The target is the Holliday junction resolvase of the Rudiviridae.

Target sequence: MKNFRASGKYYEYKALDFLKQNGFFALRIPVSGTGKQPLPDIIAVRENTIYPIEVKSTSKNRIVIDDFQINKLFEFCKILSFCNCKPAILVFFKKYKNVILQEVYRNERTEIYFKK

Starting binder: MFEFEILSDNKFRVKDEDSDLEATVKYDKDKQTLPYKINSDDPKLRQLIRIALAYAAIYIFANQ

The two are predicted to dock like this:
């Protein structure tokens, strides 16, 4: 099951490539054995704004991100009063070869969909 | 309050002035990652890690 083993890390690195192509400087936050820290998958920077980013992939045309995952992005921004900080979700719609980077403005359950 | 310290061009530390808790972050340029280390499950370290990661990312970006 080669795809199962690589799918999460693979899309996080694809996310870094996508972000770089769109003018971001982006770094992954690896799991350092703690496992208990609710941190974003990626920290990206562009134009004096920091973006905590959660990466998702799906074979469907929609995905729901639960409030816990949204909240960890907002908690990241809450402590950073010294800079502009914008939570975002990056979704790979695998079946449609489409990628959406969507800023999240409300700390609540969020649905992201690809029309067509 | 916390103190952010640049230990080297790829190593950073944030300390809580009141609790002796600290978090360290390294920059792994080859993997494009910010691995971090903590040595406590103290809830204050959740805030320190976030601060350390954000400051490190901003510093690294500013010095590109």
């Amino acid at each position: 099951m080669k795809n199962f083993r690589a799918s999460g890390k693979y899309y996080e690195y694809k996310a870094l490539d996508f972000l770089k192509q769109n003018g971001f400087f982006a770094l992954r936050i690896p799991v350092s054995g703690t496992g208990k820290q609710p941190l974003p998958d990626i920290i990206a920077v562009r134009e004096n704004t920091i973006y905590p980013i959660e990466v998702k992939s799906t074979s469907k045309n929609r995905i729901v991100i639960d409030d816990f995952q949204i909240n960890k992005l907002f908690e990241f921004c809450k402590i950073l009063s010294f800079c502009n900080c914008k939570p975002a979700i990056l979704v790979f719609f695998k079946k449609y070869k489409n990628v959406i980077l969507q800023e999240v403005y409300r700390n609540e359950r969020t649905e992201i969909y690809f029309k067509k | 309050m916390f103190e952010f310290e640049i230990l080297s061009d790829n190593k950073f530390r944030v300390k809580d002035e009141d609790s002796d808790l600290e978090a360290t972050v390294k920059y792994d340029k080859d993997k494009q990652t910010l691995p971090y280390k903590i040595n406590s499950d103290d809830p204050k370290l959740r805030q320190l890690i976030r601060i350390a990661l954000a400051y490190a990312a901003i510093y690294i970006f500013a010095n590109q």

Every structure and binding effect here comes from computation, not measurement.

What do Q47K and R50T do to predicted binding? In the binder's helix, Q47 grazes target I79, while R50 rests against target E75 and I79. The pair weakens it, so the starting binder remains the reference. K47 finds no steady partner, and T50 keeps I79 but trades E75 for L39. Binder Y36 also shifts its contacts, and neither edit can be blamed alone.

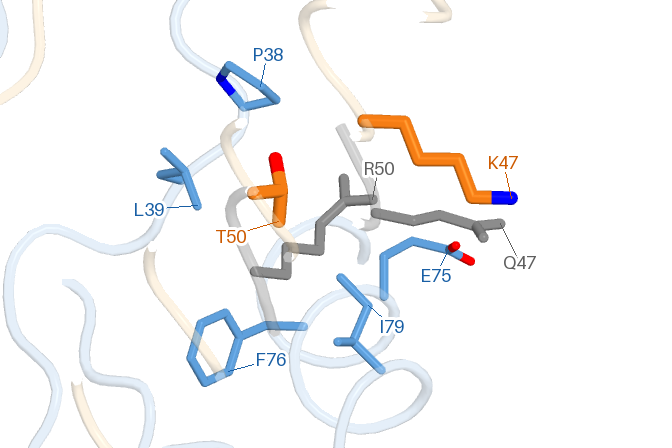
R50T and Q47K near target L39, E75 and I79, with old side chains gray, new ones orange and target residues blue. Dashes in these pictures mark polar contacts in a single prediction; the discussion ignores those that don't recur across predictions.

Gain, loss or no change from R46H and Y55M, where helix residue R46 brushes target Q37 and Y55 lies against target F82? A large predicted loss. H46 meets target P38, M55 holds nothing steadily, and binder Y36 gains backbone hydrogen bonds but stops packing against target I29, S32 and Q37. That disturbance may be part of the cost.

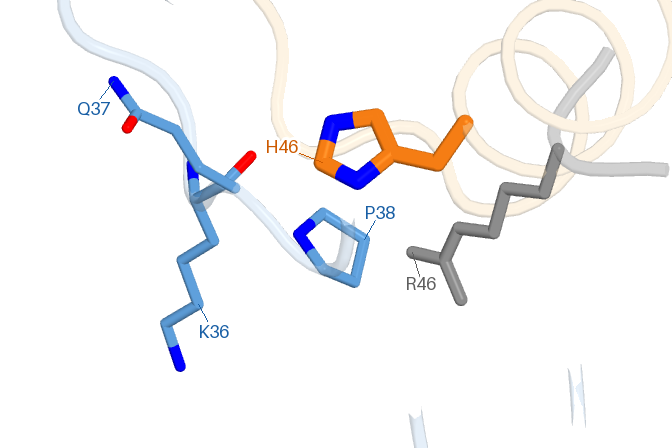
R46H beside target K36, Q37 and P38.

Is binding impaired by L53I and Y55G, which replace the helix residues touching target I29 and L39, and F82, respectively? Yes, severely, in the prediction. Neither new residue keeps a steady contact. Isoleucine branches closer to the backbone than leucine and may fit this hydrophobic patch poorly.

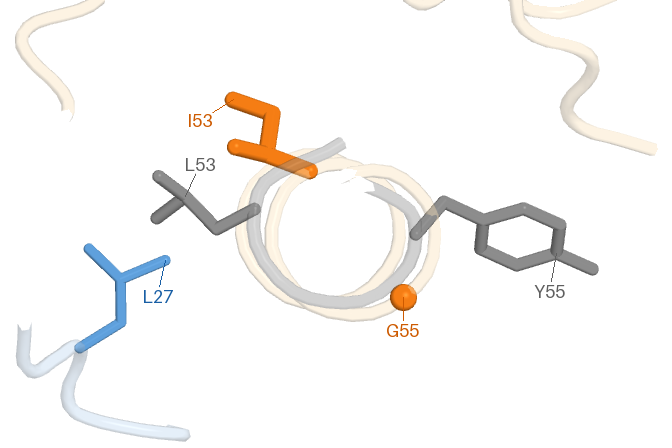
L53I and Y55G near target L27, with the old binder overlaid on the new pose.

How does predicted binding respond to Q32E with Y55G? Loop residue Q32 makes a backbone hydrogen bond to target R28, and Y55 touches target F82. Binding improves, and this design becomes the reference. E32 keeps the backbone bond and adds a salt bridge to target K20, while binder L53 picks up target F76. The charge pair is a plausible cause, since G55 has no steady contact. The F82 contact appears dispensable, which casts suspicion back on R46H and L53I.

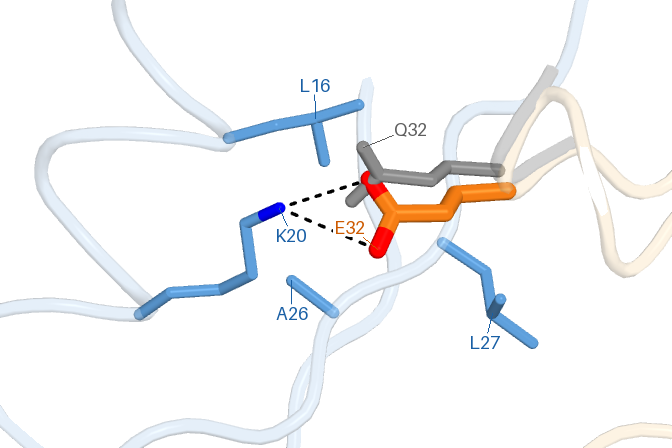
Q32E among target L16, K20, A26 and L27.

Gain, loss or no change from Q47K and F61L? Q47 skims target I79, and F61, late in the helix, nestles among target F25, I43, A44, V45 and I50. A heavy predicted loss. The binder has no reliable placement, so contacts cannot explain it. Q47K has now appeared in two weaker designs, though never alone.

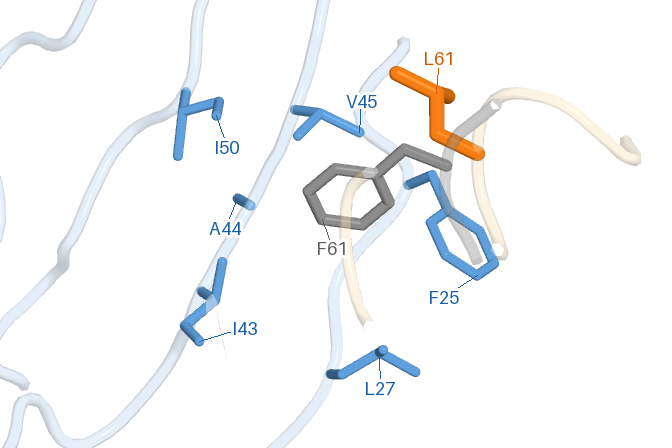
F61L with target F25, I43, A44, V45 and I50.

Do L34Q and R50A impair binding? Loop residue L34 lies on target L27 and bonds through its backbone to target R28, while R50 contacts target E75 and I79. Yes, modelled binding falls sharply. No dependable pose emerges. Polar glutamine probably suits L27 poorly, and alanine may be too short to reach I79.

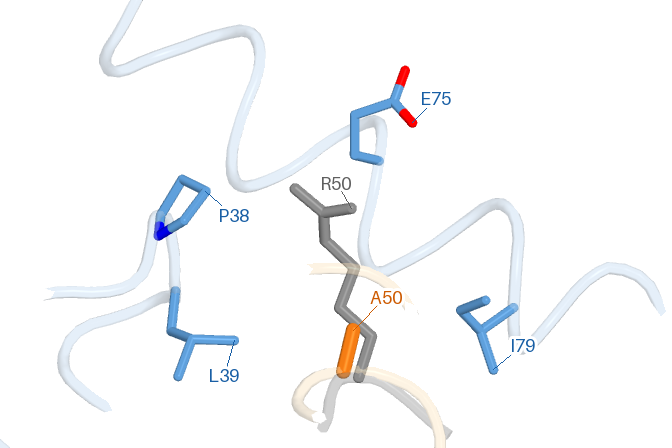
R50A overlaid on the earlier pose, near target L39, E75 and I79.

What follows from E32Q and Q47E, given that E32 pairs with target K20 and Q47 only brushes target I79? Predicted binding is much weaker. Q32 keeps the R28 bond and adds one to the backbone of target A26, but the salt bridge is gone. E47 still skims I79, while binder L53 and A54 lose target F76 and I79, respectively. This supports a role for the charge at 32 without isolating it.

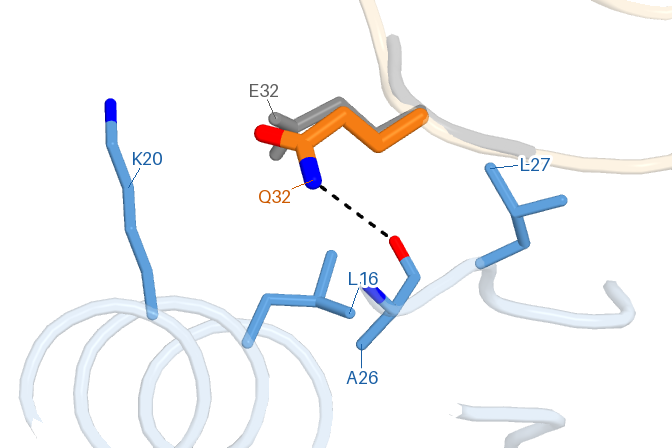
E32Q beside target L16, K20, A26 and L27.

Gain or loss from L34V and Q64A, when L34 sits against target L27 and R28, and the binder's terminal Q64 touches target F25? A large predicted loss. The pose is uncertain. Valine is still hydrophobic, so leucine's length may matter, although Q64A could contribute.

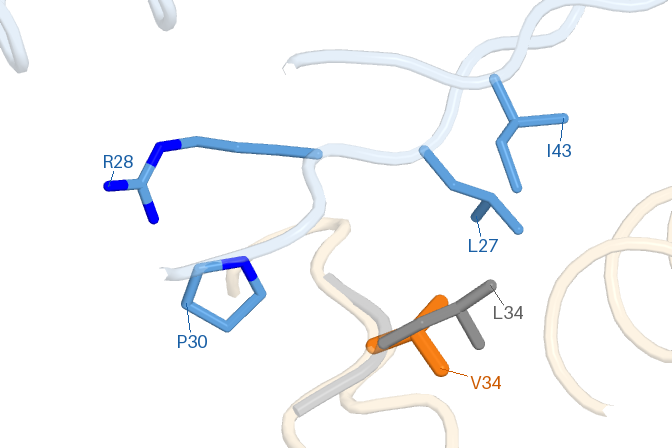
L34V with target L27, R28, P30 and I43.

Is binding impaired by R50T and F61P? R50 leans on target E75 and I79, and F61 covers the target patch around F25, I43 and V45. Not at all; it is predicted to strengthen, and this design is the new reference. T50 packs against target F76, I79 and L80, where its methyl group may suit the hydrophobic surface. P61 retains only F25. Elsewhere, binder K31 gains a backbone hydrogen bond to target Y13 and E32 meets target L16, though a few other contacts lapse. The binder may be seated differently, and since R50T also appeared in a weaker design, credit stays with the pair.

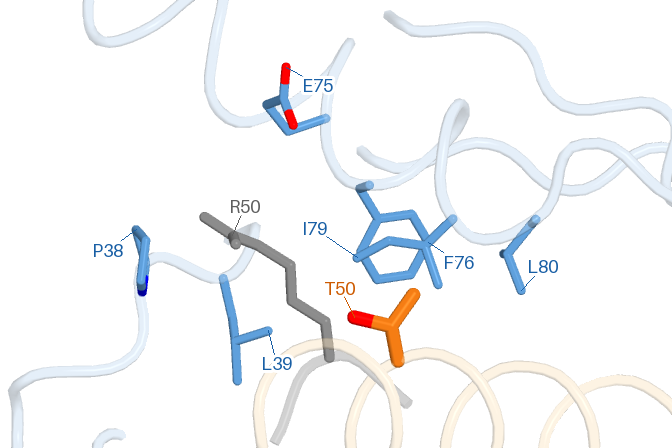
R50T among target L39, E75, F76, I79 and L80.

What do E5T and I60V do to predicted binding? E5, in the binder's first strand, has no steady target contact, and helix residue I60 touches target F25. They weaken it greatly. The model cannot place the binder with confidence. Shorter valine may cover F25 less well, or E5T may disturb the binder's own fold.

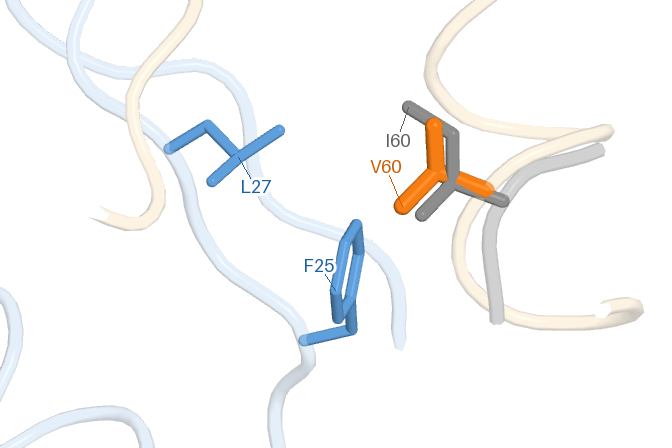
I60V overlaid on the earlier pose, beside target F25 and L27.

Gain, loss or no change from Y27H and I60L, where the binder's loop residue Y27 lies on target L27 and I60 on target F25? A steep predicted loss. Again the placement is unreliable. Histidine is more polar than tyrosine and leucine is shaped differently from isoleucine, so either might spoil the hydrophobic fit.

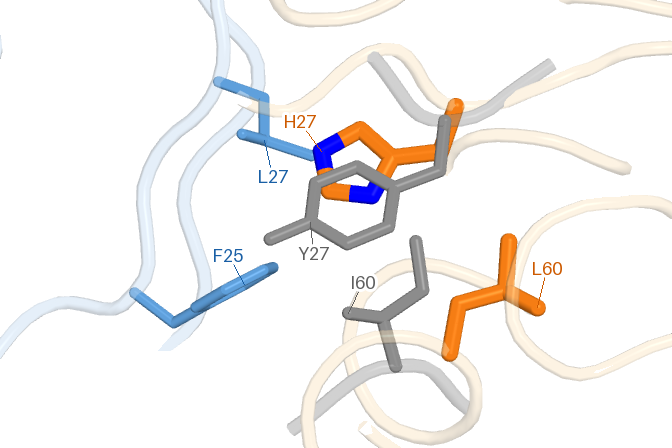
I60L and Y27H overlaid on the earlier pose, near target F25 and L27.

Do Y36L and I38S, both in the binder's fourth strand, impair binding? Y36 packs against target I29, S32 and L39, while I38 grazes target T34 and Q37. Yes, the computed drop is large. L36 only skims I29 and L39, and S38 has no lasting contact. A broad aromatic ring probably spans this target surface better than leucine can.

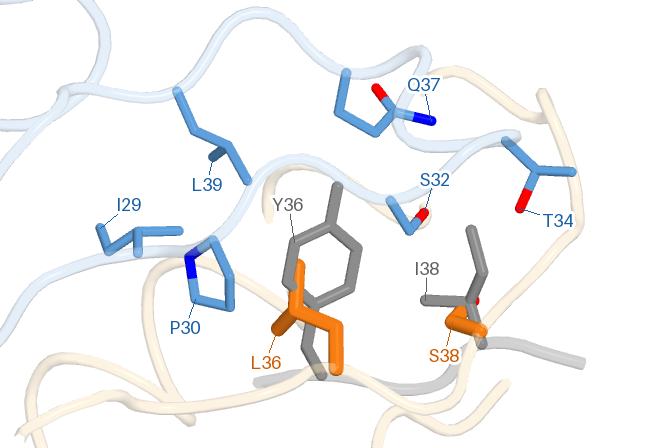
Y36L and I38S with target I29, S32, T34, Q37 and L39.

What happens with Y27G and K31F? In the binder's loop, Y27 touches target L27, and K31 bonds through its backbone to target Y13. Predicted binding is far poorer. With no trustworthy pose, the reason is conjecture: glycine removes the ring and may loosen the loop, while phenylalanine brings bulk to a formerly charged position.

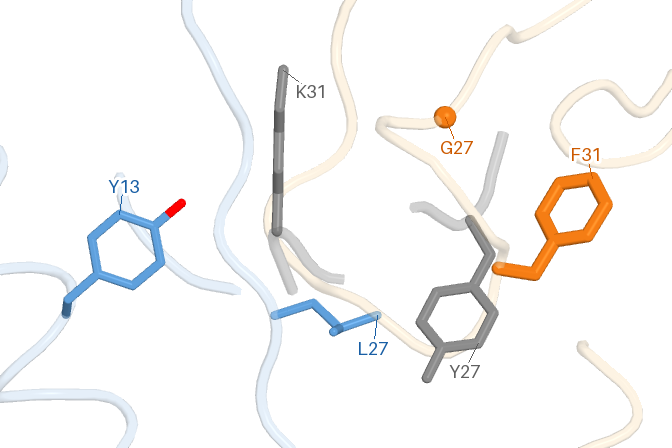
K31F and Y27G overlaid on the earlier pose, near target Y13 and L27.

Gain or loss from A54V and A57G, whose helix alanines face target L80 and I43, respectively? A major predicted loss. The binder finds no convincing position. Valine may crowd a close fit, while glycine gives up a methyl group and tends to destabilize helices.

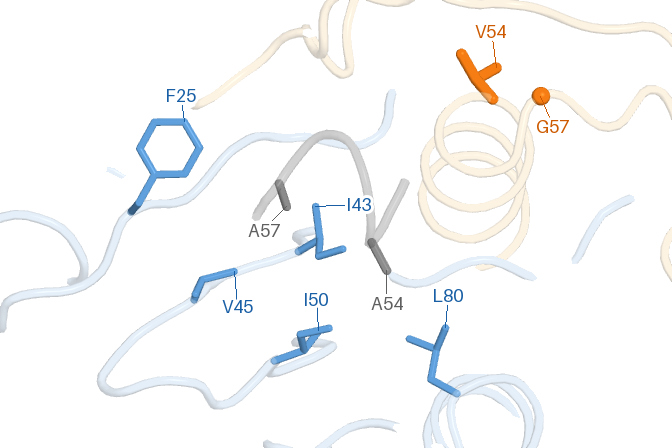
A54V and A57G overlaid on the earlier pose, with target I43 and L80.

Is binding impaired by E32D and T33K? E32 contacts target L16, K20 and R28, and its loop neighbour T33 rests on target R28 and P30. Yes, markedly, by prediction. The pose is again in doubt. Aspartate keeps the charge but may fall short of K20, and lysine could be repelled by R28.

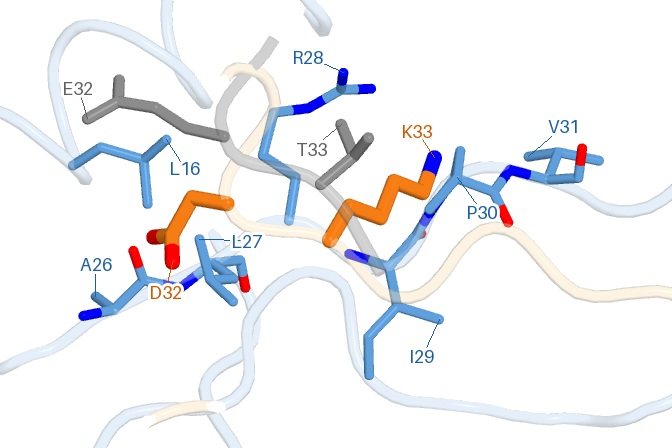
E32D and T33K overlaid on the earlier pose, near target L16, R28 and P30.

What is the effect of Y27E and Y36K, when Y27 covers target L27 and Y36 covers target I29, S32 and L39? Expected binding drops steeply. No secure placement is found. Both edits put charges against largely hydrophobic surfaces, which is probably costly.

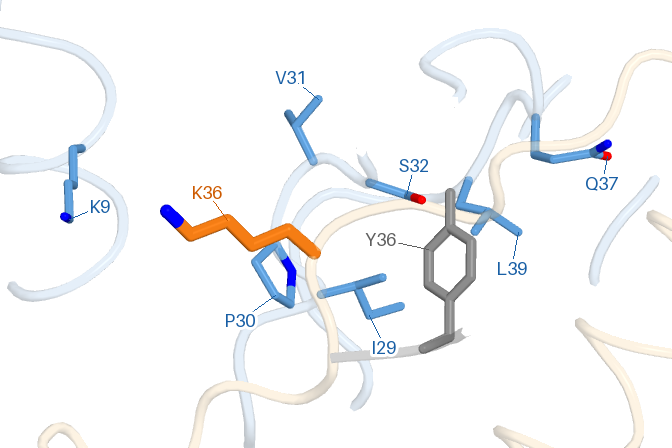
Y36K overlaid on the earlier pose, among target I29, S32 and L39.

The best design overall carries Q32E, R50T, Y55G and F61P. It is predicted to bind better than the starting binder, with a confidently modelled interface.

Final binder: MFEFEILSDNKFRVKDEDSDLEATVKYDKDKETLPYKINSDDPKLRQLITIALAGAAIYIPANQ

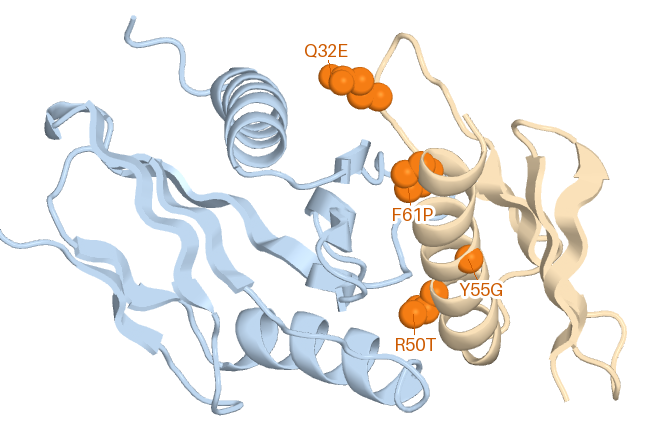
The final complex, with the target pale blue, the binder pale orange and side chains that differ from the start as orange spheres.

So what does this target want? The predictions favor a binder loop that bonds to the backbone of target R28 through positions 32 and 34, with glutamate at 32 reaching target K20. They favor hydrophobic cover for target L27, from binder Y27 and L34, and an aromatic residue at 36 over target I29 and L39.

Along the helix, they favor compact, mostly nonpolar contacts: T50 against target F76, I79 and L80, L53 against target I29, alanines at 54 and 57 against target L80 and I43, and I60 with P61 against target F25. In the final model, binder D41 also forms a salt bridge with target K36, and binder R46 hydrogen-bonds to the backbone of target P38 and K72. Large rings at 55 and 61 are not required.

The predictions argue against charged or small residues in place of the tyrosines at 27 and 36, against shortening or neutralizing E32, and against assuming that similar hydrophobic residues are interchangeable at 34, 53 or 60. Because every edit came with a partner, each single-position preference remains an inference.